Q: What is the target, and where does the binder sit?

A: It is a DUF86 domain-containing protein from Bifidobacterium, possibly just one domain of it. The binder, a three-helix minibinder of 67 residues, lies across a mostly helical site with a hydrophobic centre and a polar rim.

Q: Here is the target: MSRGEKDAVHLAAMLRYLNLASSFIGEMTFDEFSDESHVQTQFAVAMAIAQVGEHVKGLSREFRSDESSVDWREIAGTRDWLVHKYDEVDLRILYGSVVNDTPALVELIESLLEEDSVDFGPVAKLDDITTPLPSEEN

And the starting binder: SLARKYRAAFEELLQPLADYFAGEDEALREIVREFFEELAAAGDDDEALNSAFKTFFRKLKEYRESQ

The predicted pose of the binder on its target:
């Protein structure tokens, strides 16, 4: 698989997990999201964002250099939320990442996948959040 | 519950959890193992599922406070 195809697979996976995290939160306020009755949602959002971070690590250095408007290093570090302190400060950061930051990142990824439409092929299956991504076998 | 509504996505998100803790000490890995056992025992019981998640996060918090 070429470097460009690997980047496209990672971008498609990131898009899928970002949309999934947004869907999990839906219209919840932070007070609702942080309530103990929603611990399943808190977990699912945290894991979805952690998966985004793992796919950022899979992006080529050349791609990350070319798309310097995004702080890729900050995104890549999100999995540590589950290992570190799980308190209201961490939940507020997690919630803000999805509610405040995800829309712009989703739009950017969508535009990047459209610009390189010839080479993204069937791996850019963004509407089926229940289908495993083809590249995760590696 | 969220797990019922998004079953396949939720199960996919559970798969990397053990890997995220693989480099941690045995106490943290045991907390994750107990969580998976409680999830398996809960099945589709919403109260049991919610209890499993609460116990998991409580044990993580207690571990971190003991450090």
């Amino acid at each position: 698989m070429s470097r460009g195809e690997k980047d496209a697979v990672h971008l498609a996976a990131m898009l899928r997990y970002l949309n999934l995290a947004s869907s999990f939160i839906g219209e919840m306020t932070f007070d609702e999201f942080s309530d103990e009755s929603h611990v399943q949602t808190q977990f699912a959002v945290a894991m979805a964002i952690a998966q985004v971070g793992e796919h950022v690590k899979g992006l080529s250095r050349e791609f990350r250099s070319d798309e310097s408007s995004v702080d890729w290093r900050e995104i890549a570090g999100t999995r540590d939320w589950l290992v570190h302190k799980y308190d209201e400060v961490d939940l507020r950061i997690l919630y803000g990442s999805v509610v405040n930051d995800t829309p712009a990142l989703v739009e950017l990824i969508e535009s990047l996948l459209e610009e390189d439409s010839v080479d993204f092929g069937p791996v850019a299956k963004l509407d089926d959040i229940t289908t495993p991504l083809p590249s995760e076998e590696n | 519950s969220l797990a019922r509504k998004y079953r396949a996505a939720f199960e996919e998100l559970l798969q990397p959890l053990a890997d995220y803790f693989a480099g941690e000490d045995e106490a943290l890995r045991e907390i994750v193992r107990e969580f998976f056992e409680e999830l398996a025992a809960a099945g589709d019981d919403d109260e049991a599922l919610n209890s499993a998640f609460k116990t998991f996060f409580r044990k993580l918090k207690e571990y971190r406070e003991s450090q």

How are changes judged?

A: All structures and binding effects are computed rather than measured. Each variant is compared with the template, meaning the best design so far.

Q: What's the predicted effect of the binder changes L13A, P16Q, F21V and R64V?

A: Negative, and strongly so. In the template, L13 nestles among the target's Y17, F24, A44, M47 and A48, while the other three also make packing contacts. The variant cannot be placed reliably, so lost hydrophobic bulk is only a plausible cause.

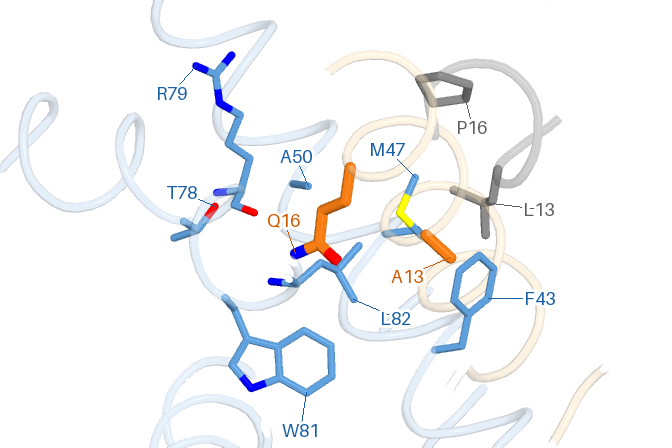
L13A and P16Q are overlaid on the template's pose near target F43, M47 and A50, with old side chains gray, new ones orange and target residues blue. The close-ups each come from a single predicted structure, whose polar contacts are dashed; the discussion ignores those that don't recur across predictions.

Q: L14F, Y20F, F35Y and D46A: good idea or bad idea?

A: Bad idea; predicted binding drops sharply. The template's L14 and F35 rest against target F43, and its Y20 hydrogen-bonds to target Q51. Phenylalanine cannot make that bond, and larger side chains may crowd F43, but there is no dependable pose to check.

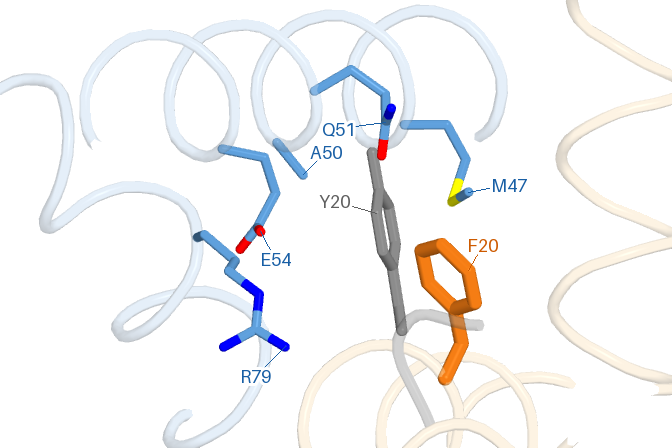
Y20F is shown with target M47, Q51, E54 and R79.

Q: Can you tell me whether K5E, P16T and Y20W improve or worsen binding?

A: They are predicted to improve it, and this becomes the template. T16 keeps proline's contact with target M47 and adds a hydrogen bond to Q51. W20 gives up tyrosine's bond to Q51, but its broader ring reaches target V83. Position 5 makes no lasting contact, so the other two changes seem likelier contributors.

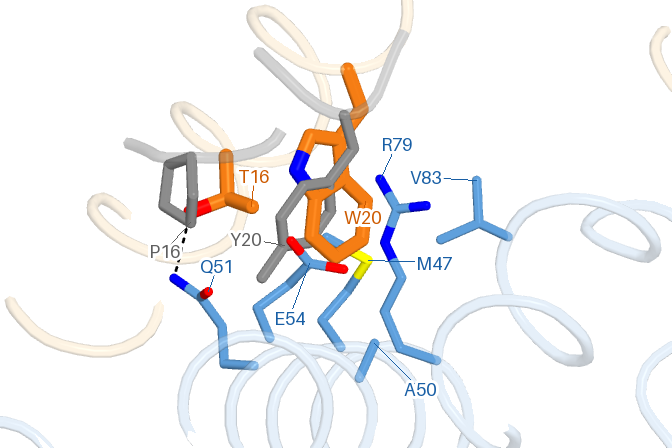
Y20W and P16T are shown with target M47, Q51, R79 and V83.

Q: Say what A3L, A9G and L49I do to the interaction.

A: They loosen the modelled interaction considerably. G9 nearly loses alanine's contact with target L20, while positions 3 and 49 meet target Q40 much as before. Glycine may also destabilise the binder's first helix.

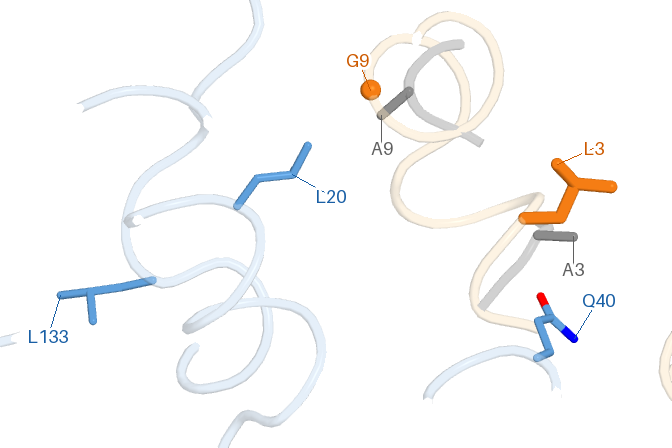
A9G and A3L are shown with target L20, Q40 and L133.

Q: I wonder how L13Y, L17V, F53Y and L60V affect recognition of the target.

A: Predicted recognition suffers badly, and no convincing pose emerges. The template's L13, L17 and F53 cover the patch around target F43 and M47. Tyrosines might bury unpaired hydroxyls there, and the shorter valines might leave gaps.

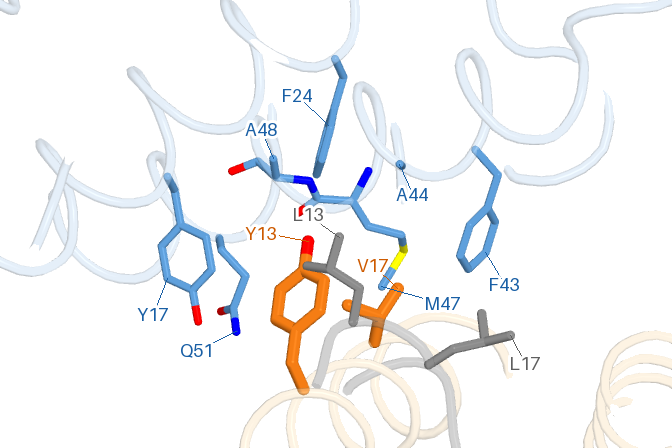
L13Y and L17V are overlaid on the template's pose near target F24, F43 and M47.

Q: What's the expected effect of L2K, A8E, L13V and W20F?

A: Negative, by a wide margin. K2 loses leucine's contacts with target F24, Q40 and T41, and E8 no longer meets target L133. V13 keeps its partners, while F20 trades target V83 for E54. Reduced nonpolar coverage could explain it.

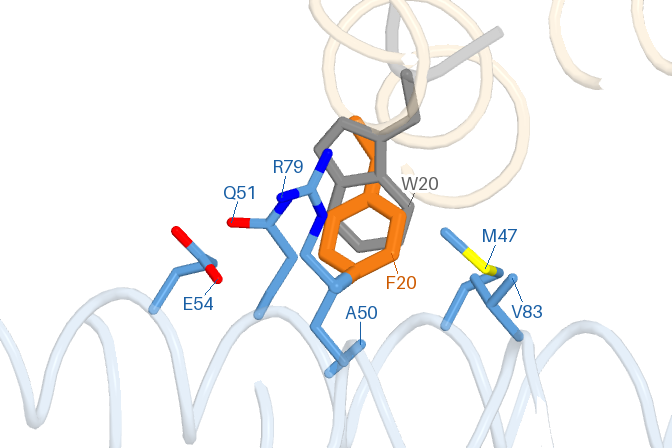
W20F is shown with target M47, E54, R79 and V83.

Q: F21I, N50D, F53S and K61E: good idea or bad?

A: Bad idea; computed binding falls steeply, leaving the pose uncertain. In the template, N50 hydrogen-bonds to target S37 and Q40, F53 presses against V39 and F43, and K61 lies by D87. Serine removes a large ring, and E61 may repel target D87.

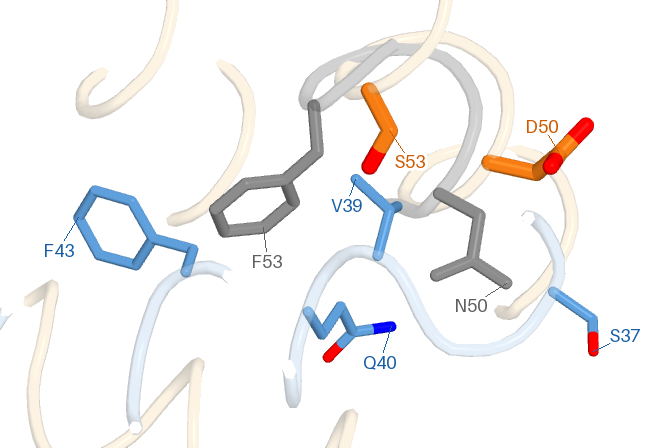
F53S and N50D are overlaid on the template's pose near target S37, V39, Q40 and F43.

Q: Can you tell me whether L49R improves or worsens binding?

A: It improves predicted binding and is carried forward. Leucine only grazes target Q40, whereas arginine hydrogen-bonds to it. A polar side chain seems better suited to this edge of the site.

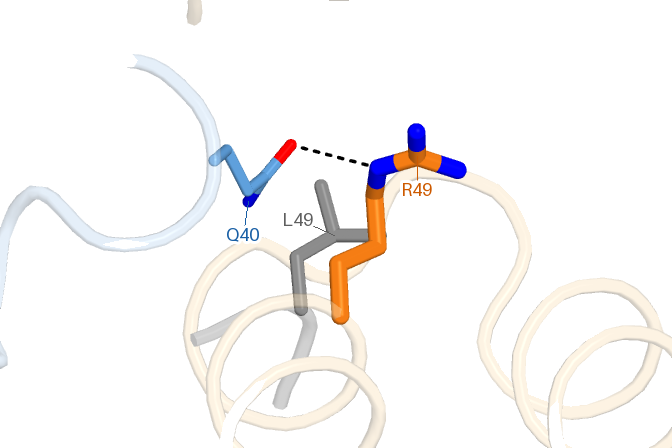
L49R is shown with target Q40.

Q: Say what Y6M, A9F and F21Y do to the interaction.

A: They are predicted to loosen it greatly. M6 and F9 both gain partners, including target A44, but the binder's L13 loses target F24 and A44. Y21 keeps target V83 and loses L82. Either the repacking or the new hydroxyl could be costly; the contacts don't settle which.

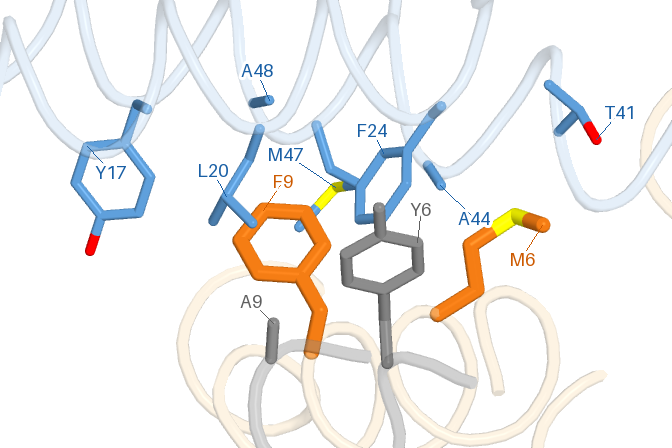
A9F and Y6M are shown with target Y17, F24, A44 and M47.

Q: Help me understand how E5I, L14S, F57Y and R64Y affect recognition.

A: Modelled recognition suffers severely. The template's L14 and F57 both touch target F43, and R64 hydrogen-bonds to the backbone of target V83. Added polarity near F43 or loss of that bond may hurt, though the variant has no trustworthy pose.

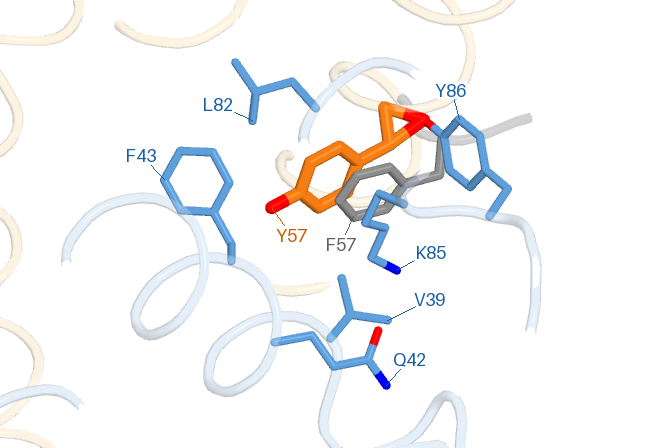
F57Y is shown with target V39, F43 and Y86.

Q: What's the predicted effect of L13R, F21Y, R49E and R64H?

A: Negative, heavily so, with no reliable placement. L13R would push a charge toward target F24, A44 and M47, a poor match for nonpolar groups. The arginines that bond to target Q40 and V83 also disappear.

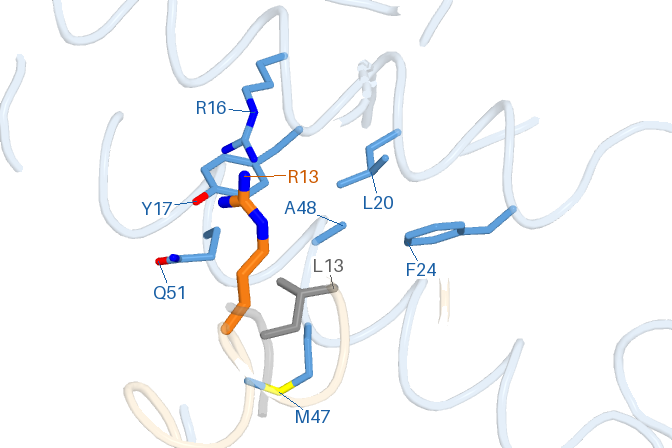
L13R is overlaid on the template's pose near target Y17, F24 and M47.

Q: L2N, A9F, L13S and K54A: good idea or bad?

A: Bad idea; predicted binding drops, though less drastically. F9 reaches into the pocket around target F24 and A44, but N2 and S13 both lose F24, and A54 forfeits a salt bridge to target E36. Those losses may outweigh the new packing.

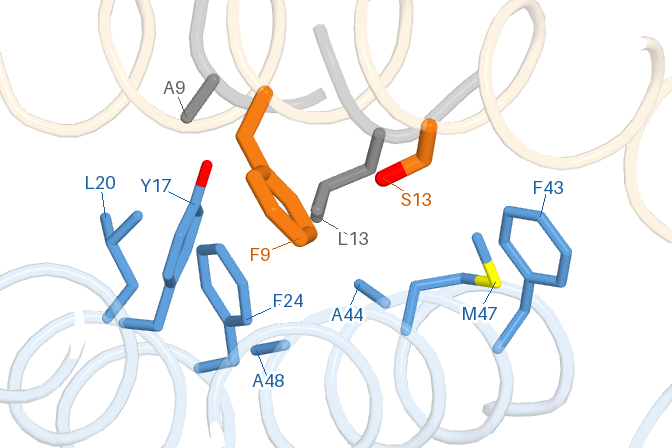
A9F and L13S are shown with target F24, F43, A44 and M47.

Q: Can you tell me whether Y6M, A9F, F35L and E47K improve or worsen binding?

A: They improve predicted binding, giving a new template with a shifted pose. Where A9 meets only target L20, F9 also reaches Y17, F24, A44, M47 and A48. Flexible M6 keeps target F24 and adds Q40, T41 and A44. L35 and K47 make no steady target contact, but could act indirectly. Since Y6M and A9F fare poorly alongside F21Y, that tyrosine may explain the earlier loss.

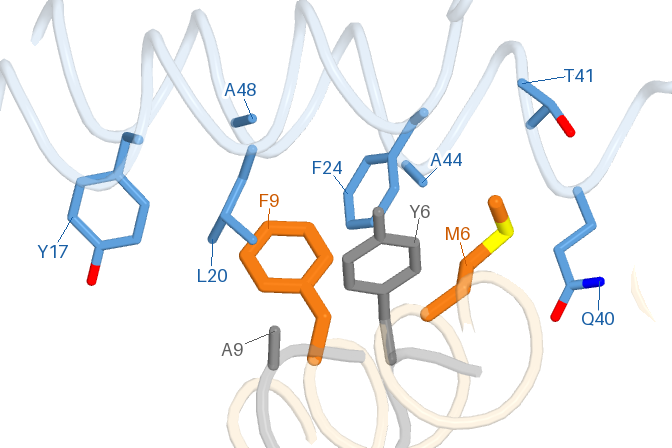
A9F and Y6M are shown with target Y17, L20, F24, Q40 and A44.

Q: Say what R64S does to the interaction.

A: It loosens the computed interaction markedly. Serine touches target Y86 and D87 but loses arginine's hydrogen bond to the V83 backbone. The binder's F57 loses its packing against Y86, and K61 its backbone bond there. Arginine's reach appears to secure this end of the interface.

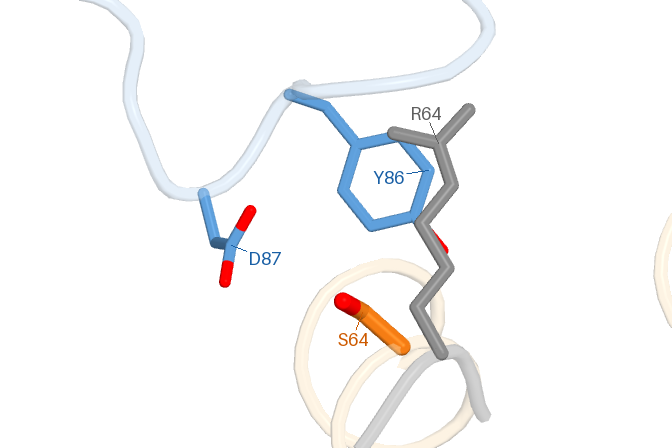
R64S is shown with target Y86 and D87, with the old binder overlaid on the new pose.

Q: I wonder how R49S affects recognition.

A: Predicted recognition is essentially the same, and the template keeps R49. Serine loses the hydrogen bond to target Q40, so that bond looks dispensable here. The earlier gain from L49R may owe more to removing leucine.

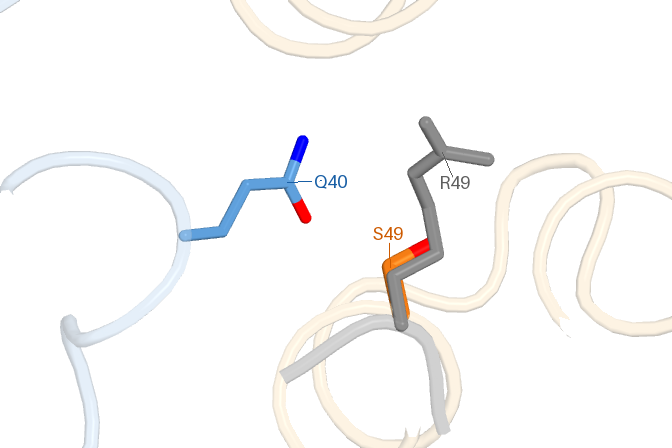
R49S is shown with target Q40.

Q: What's the expected effect of L2N, D19R and F21Y?

A: Negative, and substantially. N2 loses target S23 and F24, while Y21 loses target F43 and L82, retaining only V83. Position 19 stays out of contact. This fits a preference for nonpolar groups at 2 and 21, though neither change is isolated.

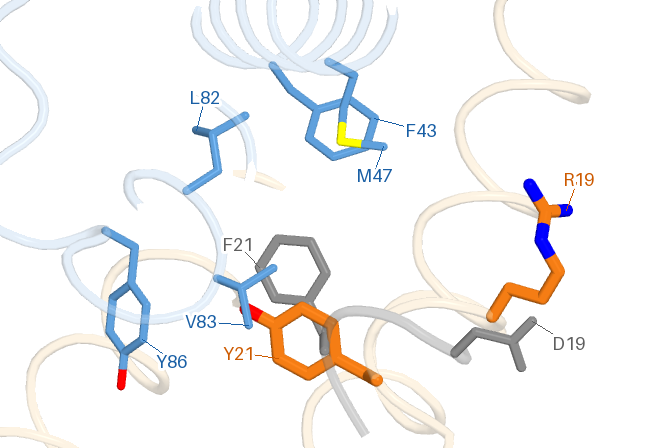
F21Y and D19R are shown with target F43, L82 and V83.

Q: Which design is best overall?

A: The one carrying K5E, Y6M, A9F, P16T, Y20W, F35L, E47K and L49R. It is predicted to bind far better than the start, with a confidently modelled interface.

Its sequence is: SLAREMRAFFEELLQTLADWFAGEDEALREIVRELFEELAAAGDDDKARNSAFKTFFRKLKEYRESQ

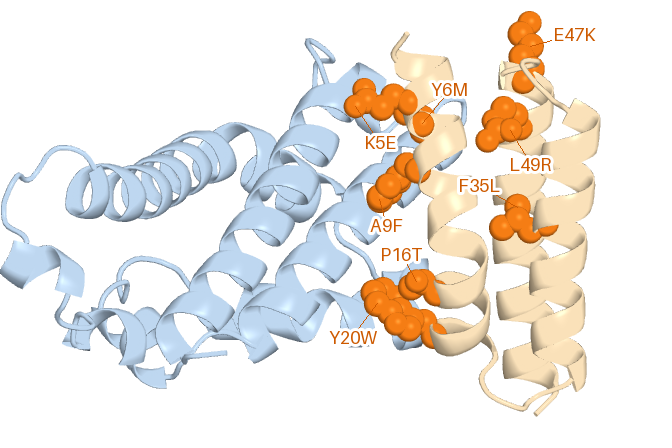
The final complex shows the target in pale blue and the binder in pale orange, with side chains that differ from the start as orange spheres.

Q: So what does this target want from a binder?

A: The predictions favor a hydrophobic face on the first helix: L2, M6 and F9 around target F24, L13 and L17 against M47, and W20 and F21 toward V83. On the third helix, the aromatic F53, F56 and F57 gather around target F43.

At the rim, they favor polar partners, with the binder's E12 paired to target R16, K54 to E36, and R64 to the V83 backbone. R64 has the clearest individual support, while position 49 accepts arginine or serine.

They disfavor shortening R64 to serine. Less certainly, because these changes come in groups, they also disfavor glycine at 9, tyrosine at 21, and polar or charged replacements at 2, 13 and 53.